# Fitting a minibinder to a Lysobacter DUF6968 protein

## The starting interface

We begin with a helical minibinder of 82 residues, resting against a DUF6968 domain-containing protein from Lysobacter.

The target sequence: MWLAERRLRRVAADGSVATVRVRIGQPRTHRDDCVCAVELDSGSGPASRHEIHGVDAWQAIVLAMGFARAMLQAQLRQGHRLLWPDDDEPYALDDLFPSAK

The starting binder: SNLSVEEKFKLLKKLAEEGKTARDRNLAREIANKLGEKEEHKEKAVEIVKKALKEGKASVSYAAQLVANFAPDAAYEIVKEN

Predicted starting complex, target first:
């Protein structure tokens, strides 16, 4: 079950456009810890799925969002632009992940 | 806590290769992040983690998580290559 989803348009330097989808799963107990899934779908290949382990649900969510942010940040560092799906306003990672600092 | 830089590298290697619990993984991330605070140590921290991955001792997701905060390009490369 997904707790949250974020959709963005990615525009490469050559002008190609793809939909990027990031999903954060509902934390679940797994043995002695909690697991929160992150799904990263760039629309140009297989989605990747990562299980983030935390000592509790809170930490698992925090780490999962931090990982999602890092993956989006890497795309920006490669020269890609990330835009909101419905307009050309740039997606501001630092504004949307303020607790990641 | 008061480990030398070299002791931090050794512990990072051990935890990247053998860490199983969330607490082990948290300690690994903490140590990696501390090393990643200084540019002069980032490359070696990334190489330790990539080597654990290459040797099959760390999963793709774990390796990417260990370096994501201070080296997002390296974390993305780890995910993209696998």
């Amino acid at each position: 079950m997904w707790l949250a989803e974020r959709r963005l348009r990615r525009v490469a330097a050559d002008g190609s456009v793809a939909t990027v989808r990031v999903r954060i799963g509902q934390p679940r107990t797994h043995r002695d810890d909690c697991v929160c899934a992150v799904e990263l779908d760039s629309g140009s290949g297989p989605a990747s799925r990562h299980e983030i382990h935390g000592v509790d649900a809170w930490q698992a969510i925090v780490l999962a969002m931090g990982f999602a942010r890092a993956m989006l940040q890497a795309q920006l560092r490669q020269g890609h632009r990330l835009l909101w799906p419905d307009d050309d306003e740039p997606y501001a990672l630092d504004d949307l992940f303020p607790s990641a600092k | 806590s008061n480990l030398s830089v070299e002791e931090k590298f050794k512990l990072l290697k051990k935890l990247a290769e053998e860490g199983k619990t969330a607490r082990d993984r948290n300690l690994a991330r903490e140590i990696a992040n501390k090393l990643g605070e200084k540019e002069e140590h980032k490359e070696k921290a990334v190489e330790i983690v990539k080597k654990a991955l290459k040797e099959g001792k760390a999963s793709v997701s774990y390796a990417a998580q260990l370096v994501a905060n201070f080296a997002p390009d390296a974390a993305y490369e780890i995910v993209k290559e696998n």

Every structure and binding effect here comes from computation, and none has been measured.

Three binder helices meet the target. On helix 2, A22 sits against target D33, G54 and V55, N26 hydrogen-bonds to target Q59, and R29 leans on target L63. On helix 4, S61 hydrogen-bonds to target H50, while A64, Q65 and A68 gather around target F67. Helix 5 lays P72, D73 and Y76 along the target's helical stretch from A70 to Q78, and its V79 touches target H50.

Each step mutates the best binder so far, which we call the template. The two chains have overlapping numbers, so I label the target's residues as such; all others belong to the binder.

## Helix 5 and the target's helical face

Our first mutation is D73->A, removing an aspartate that lies against target R77 and forms a salt bridge with it. Predicted binding is about the same, and we keep the starting template. The alanine only grazes target A74. The bridge seems dispensable here, perhaps because exposed charges are nearly as well satisfied by water as by each other.

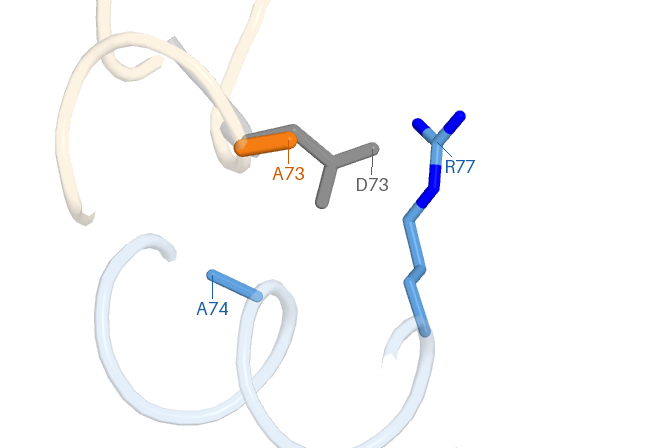
D73->A beside target A74 and R77, with the old side chain in gray, the new one in orange and target residues in blue. Throughout, dashed lines are the polar contacts of just the one model drawn; a bond that most other predictions lack is treated as absent in the text.

Next come P72->N and Y76->S. The proline touches target A70 and Q73, and the tyrosine spreads across target M71, A74, Q75 and Q78. This pair is expected to hurt, so we drop it. The model cannot place the variant reliably, which leaves no new contacts to inspect. Serine is probably too short to cover the tyrosine's patch, though losing proline's backbone constraint could also matter.

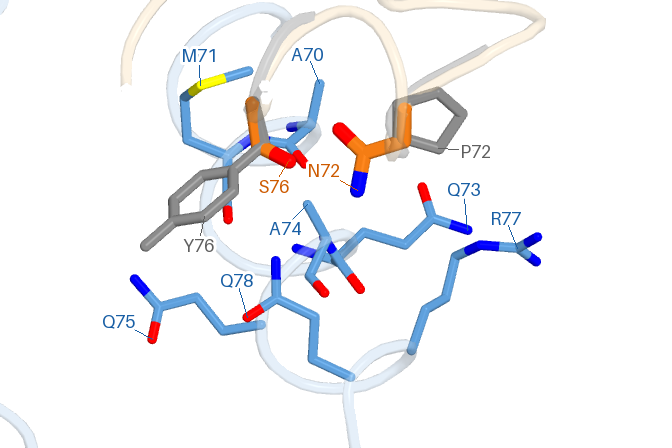
Y76->S and P72->N, overlaid on the template's pose near target A70, M71, Q73 and A74.

Now we combine P72->R with V79->W, replacing that same proline and the valine against target H50. The result is a large predicted loss, with no dependable binding position. Both replacements are much bigger than the originals, so crowding is plausible, but we cannot assign it to either one.

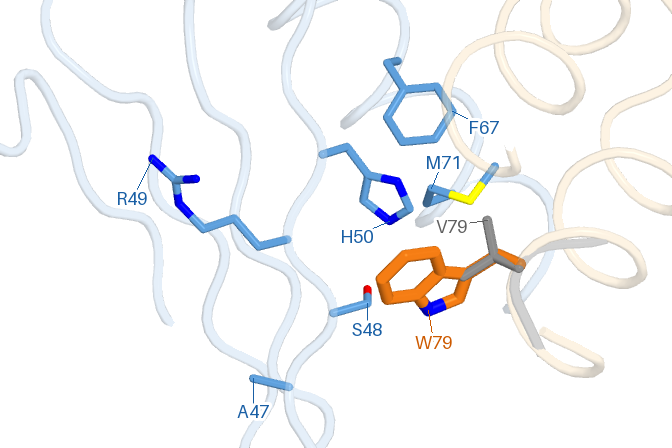
V79->W, overlaid on the template's pose near target H50, F67 and M71.

The following step pairs R25->L on helix 2, where arginine just brushes target H53, with V79->N opposite target H50. By the model, this variant is far less likely to bind, and its placement is uncertain. Asparagine is close to valine in size but polar. Position 79 may need a moderately sized hydrophobic side chain, although both of its substitutions so far come with a second mutation.

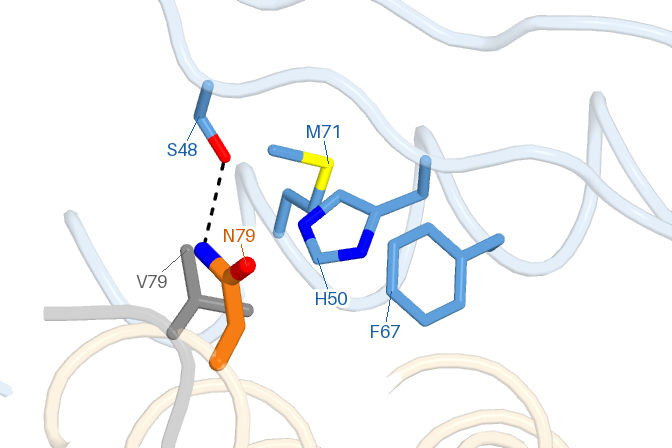
V79->N with target S48, H50, F67 and M71.

Consider A22->S together with Y76->F. One adds a hydroxyl beside target D33, G54 and V55; the other removes a hydroxyl from the ring lying on target M71, A74, Q75 and Q78. Predicted binding is weaker. Yet F76 keeps the same neighbours, S22 gains a hydrogen bond to target D33 while leaving target G54, and R25 gains one to target H53. These contacts do not readily explain the loss, and they remind us that extra hydrogen bonds need not improve a design.

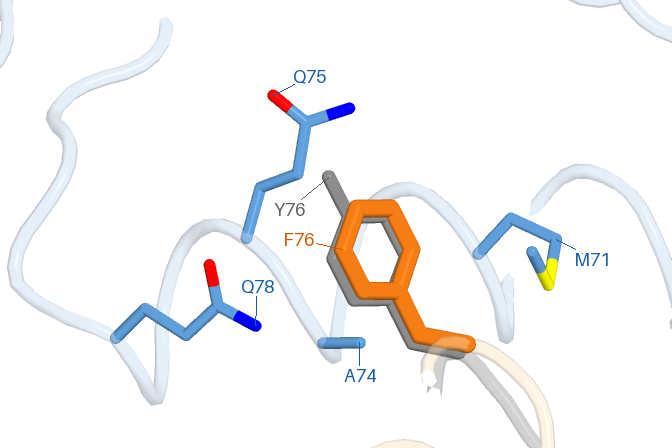
Y76->F against target M71, A74, Q75 and Q78.

Still on the starting template, we try A68->Q, at an alanine touching target F67, and Y76->L, on the patch around target M71 and A74. The variant is inferior by the score, and the model settles on no clear arrangement. Leucine may lack the reach or polar tip of tyrosine, or glutamine may fit poorly beside the target's aromatic ring.

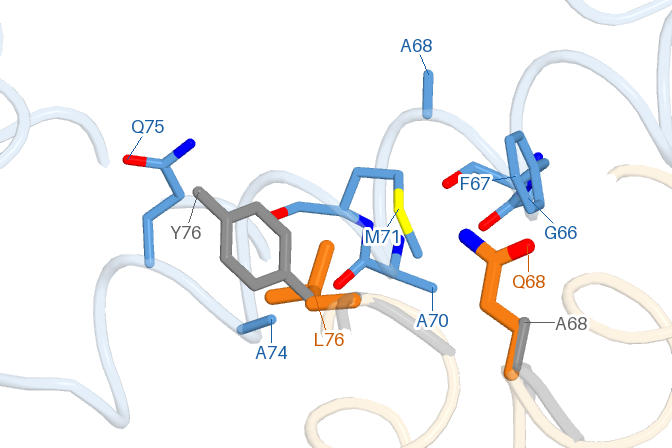
Y76->L and A68->Q, overlaid on the template's pose near target F67, A70, M71 and A74.

## Helix 3 and the flanks of the interface

H41->N changes a helix 3 histidine that has no persistent contact with the target. The score hardly moves, and the template stays. Asparagine makes no lasting contact either, as we might expect for a position away from the interface.

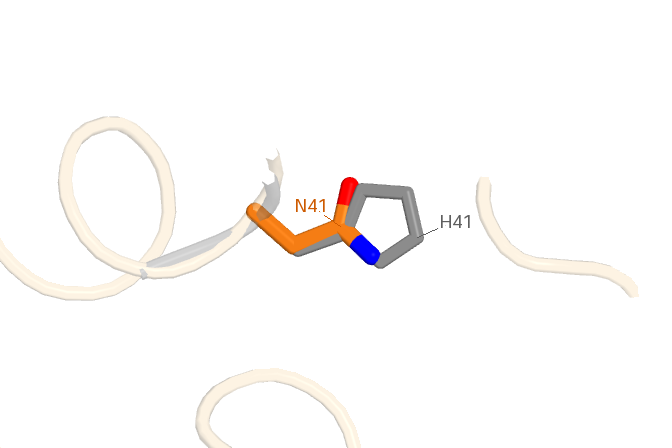
H41->N, with no target residue near enough to be drawn.

We turn to A22->R and P72->L. The alanine sits by target D33, G54 and V55, and the proline by target A70 and Q73. Predicted binding is far weaker, and no trustworthy pose emerges. Arginine could in principle pair with the target's aspartate, but it needs room to do so. That room may be missing, though the proline substitution could equally be responsible.

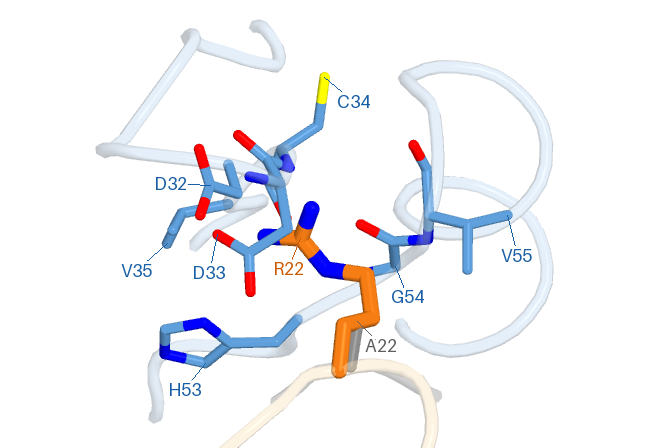
A22->R, overlaid on the template's pose near target D33, H53, G54 and V55.

With D73->W, we revisit the salt bridge to target R77. This single mutation is expected to hurt, and it leaves the binding geometry unresolved. Since alanine removes the same charge without a predicted penalty, the likelier problem is accommodating tryptophan's bulky ring.

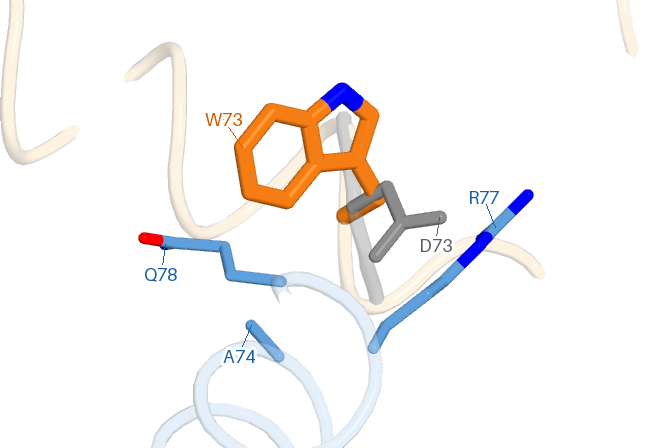
D73->W near target A74, R77 and Q78.

The next step introduces two lysines, R23->K and Y76->K. The arginine skims target V55, while the tyrosine covers target M71, A74, Q75 and Q78. By the model, the variant is about as likely to bind as the template, and we do not adopt it. K23 has no stable partner, but K76 lies along target M71, A74 and Q78 and hydrogen-bonds to that glutamine. A long nonpolar body with a polar tip may be what lysine and tyrosine offer here, and what serine, phenylalanine and leucine lack. None of those substitutions is tested alone, however.

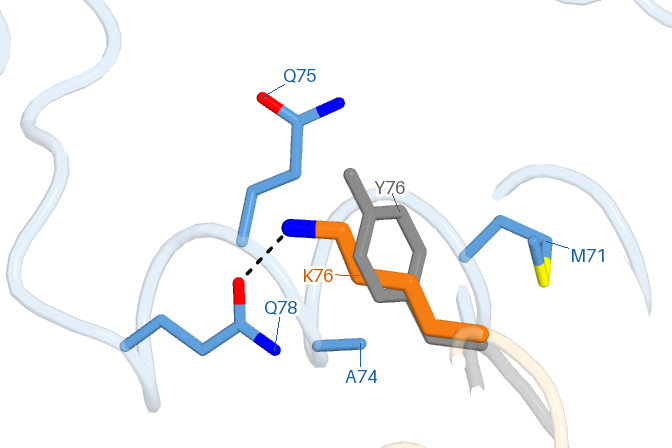
Y76->K alongside target M71, A74, Q75 and Q78.

On helix 2, we make A22->T, beside target D33, G54 and V55, and R25->Q, at the glancing contact with target H53. There is no clear predicted gain or loss, so neither is retained. T22 hydrogen-bonds to target D33 and touches target H53, G54 and V55, while Q25 finds no regular partner. A small branched residue appears tolerable at 22, at least in this pairing.

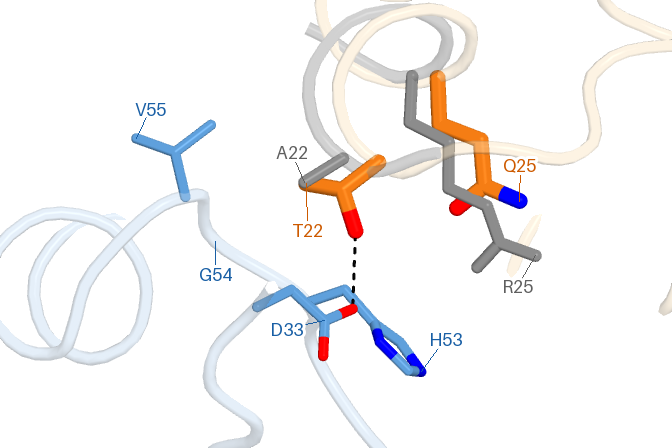
A22->T and R25->Q with target D33, H53, G54 and V55.

Now A22->Y acts alone on that alanine and its contacts with target D33, G54 and V55. It is inferior by the score, and the model is unsure where the binder sits. Taken with the arginine variant, this suggests limited space against the target's strand and loop.

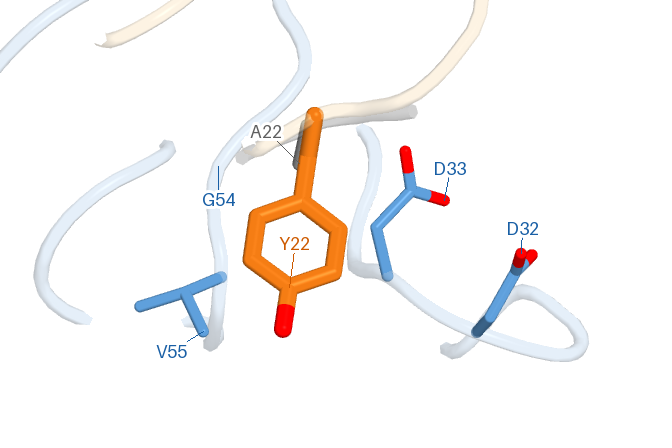
A22->Y near target D32, D33, G54 and V55.

## The surface around target F67

Our next pair is V79->I and K80->E. The valine touches target H50, and the lysine has no consistent contact. Predicted binding is far stronger, and this variant becomes the template.

The binder shifts its position. I79 now rests on target F67, A70, M71 and A74, a hydrophobic patch well suited to a branched hydrocarbon. E80 touches target A74 and Q78 and forms a salt bridge with target R77. Elsewhere, A22 picks up target H53, V60 meets target H50 and S61 meets target F67. In exchange, S61 loses its hydrogen bond to target H50, A64 leaves target F67 and Q65 leaves target I52. Better hydrophobic burial and a complementary charge probably contribute, but we cannot separate the two mutations from each other or from the shift.

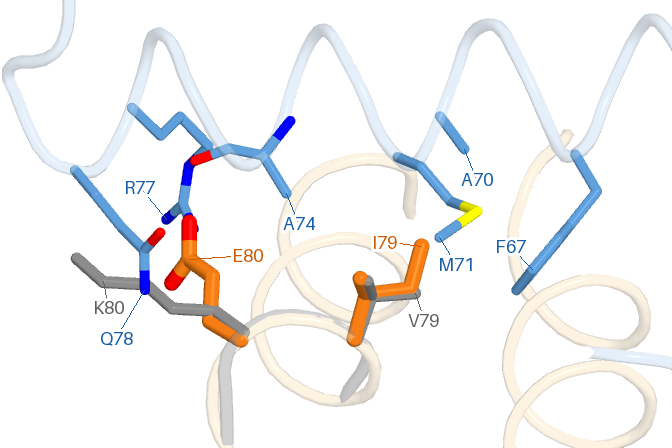
V79->I and K80->E, with the old binder overlaid on the new pose, beside target F67, A70, M71, A74, R77 and Q78.

From here we make A68->L. In the shifted pose, this alanine has no sustained contact with the target. The mutation is expected to help, and we carry it forward. Leucine reaches target A70, and Q65 regains its contact with target I52. Here the credit belongs to one mutation, and the likely reason is that a longer nonpolar side chain fills space that alanine leaves open.

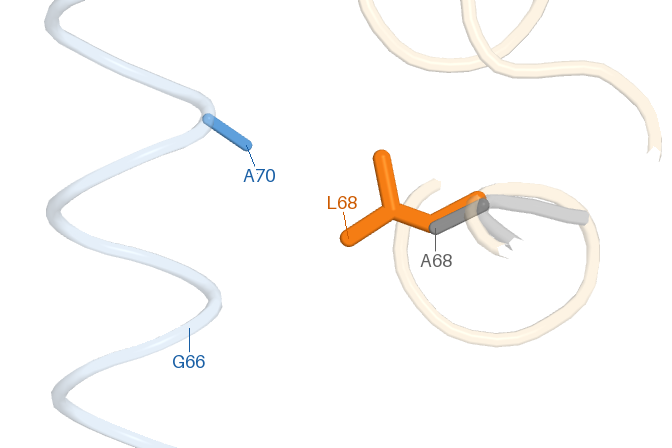
A68->L next to target G66 and A70.

Then come R25->H and Q65->M. The arginine makes only passing contact with target H53; the glutamine touches target I52 and F67 and hydrogen-bonds to the backbone of target L63. The pair is superior by the score, and both join the template. H25 settles against target H53, and M65 lies on target L63 and F67. Flexible, nonpolar methionine plausibly suits those neighbours well enough to offset the lost hydrogen bond, though the histidine contact could also account for the gain.

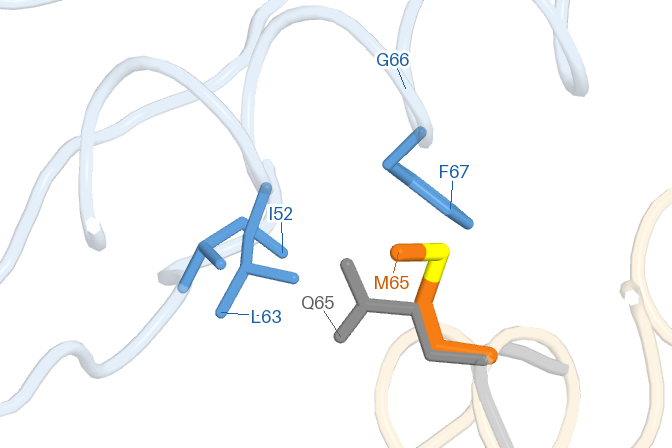
Q65->M among target I52, L63, G66 and F67.

## Along the target helix, from Q59 to Q78

On this template we test Y76->K with E80->A. The tyrosine now lies on target A70, Q73 and R77, and the glutamate touches target A74 and Q78 while pairing with target R77. We get a predicted loss and keep neither. K76 contacts target Q73, A74 and R77, and A80 retains only target Q78. Removing a negative charge while adding a positive one beside the target's arginine is probably unfavourable. Notice that the earlier tolerance for lysine at 76 belongs to a different pose and a different companion mutation.

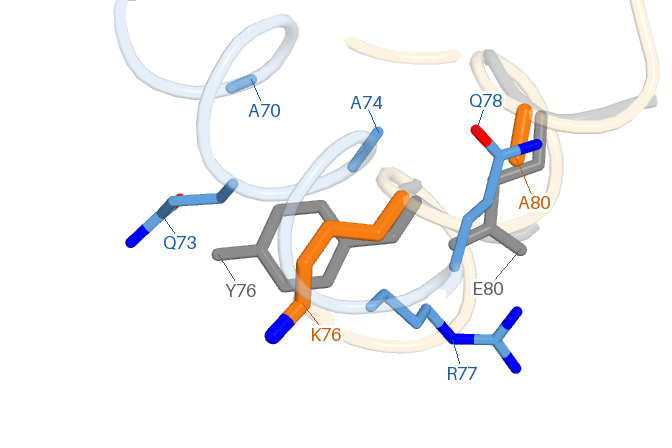
Y76->K and E80->A facing target A70, Q73, A74, R77 and Q78.

Another step joins M65->E with I79->V. The methionine covers target L63 and F67, and the isoleucine covers target F67, A70, M71 and A74. By the model, this design is far less likely to bind. E65 keeps only target L63, and both V79 and L68 lose target A70, although A64 regains target F67. A charge on a nonpolar surface is costly to strip of water, and valine covers less than isoleucine. Either effect, or both, could explain the result.

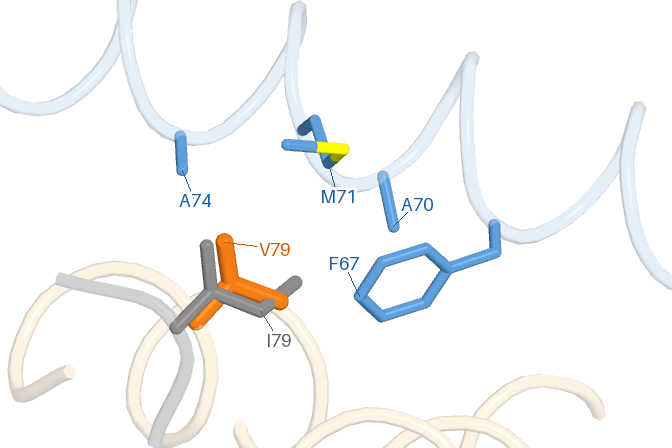
I79->V against target F67, A70, M71 and A74.

H25->F exchanges the ring resting on target H53 for a purely nonpolar one. Predicted binding is weaker, so histidine stays. F25 contacts target L63 instead, while R29 and M65 both lose that leucine and M65 picks up target I52. The phenylalanine seems to compete with its own neighbours for a surface they already cover.

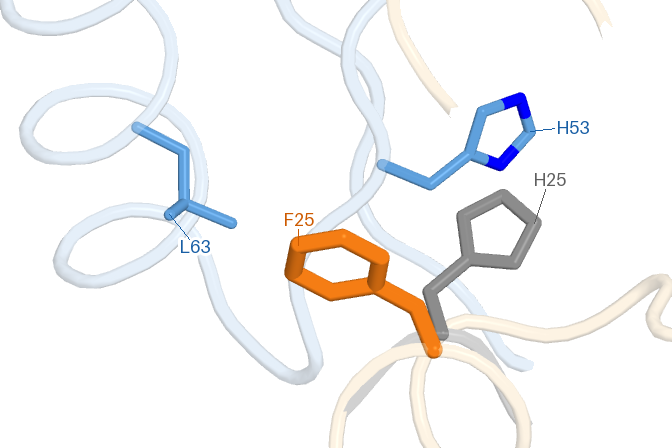
H25->F with target H53 and L63.

We also try N26->L and D73->E. The asparagine hydrogen-bonds to target Q59, and the aspartate forms a salt bridge with target R77. Together these mutations are expected to hurt, and the template is unchanged. E73 preserves the bridge, whereas L26 scarcely reaches target Q59. The missing hydrogen bond is the more obvious suspect, though the longer acid may have its own cost.

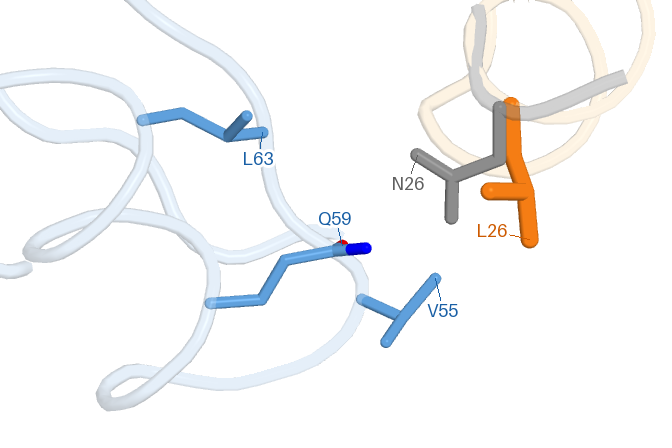
N26->L near target V55, Q59 and L63.

## The whole interface

The best design overall carries R25->H, Q65->M, A68->L, V79->I and K80->E. Its predicted binding is far stronger than that of the starting design, and the model is confident in its interface.

Its sequence: SNLSVEEKFKLLKKLAEEGKTARDHNLAREIANKLGEKEEHKEKAVEIVKKALKEGKASVSYAAMLVLNFAPDAAYEIIEEN

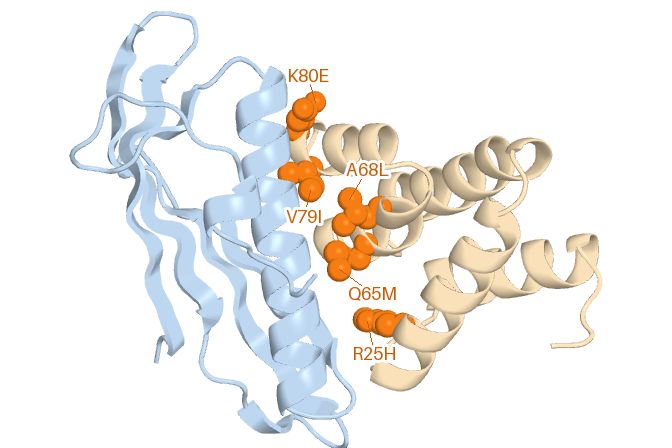
The final complex, with the target in pale blue, the binder in pale orange and side chains that differ from the start as orange spheres.

So what does this target want from a binder? At the centre, the predictions favor nonpolar side chains covering target L63, F67, A70, M71 and A74: methionine at 65, leucine at 68 and isoleucine at 79. Of these, only the leucine's benefit is isolated by a single mutation.

Around target R77, they favor acidic company. Binder D73, E77 and E80 all form salt bridges with it, and Y76 lies alongside, although the charge at 73 is dispensable in the starting pose. Toward the target's strands, the favored design keeps a small residue at 22, histidine at 25 against target H53, and V60 and S61 against target H50. It also keeps N26 as a hydrogen-bonding partner for target Q59.

The predictions argue against bulky residues at 22 and 73, and against phenylalanine at 25. More tentatively, because the evidence comes from paired mutations, they discourage replacing P72, putting an acid at 65, using tryptophan or asparagine at 79, shortening I79, making 26 nonpolar, or making the binder more positive beside target R77.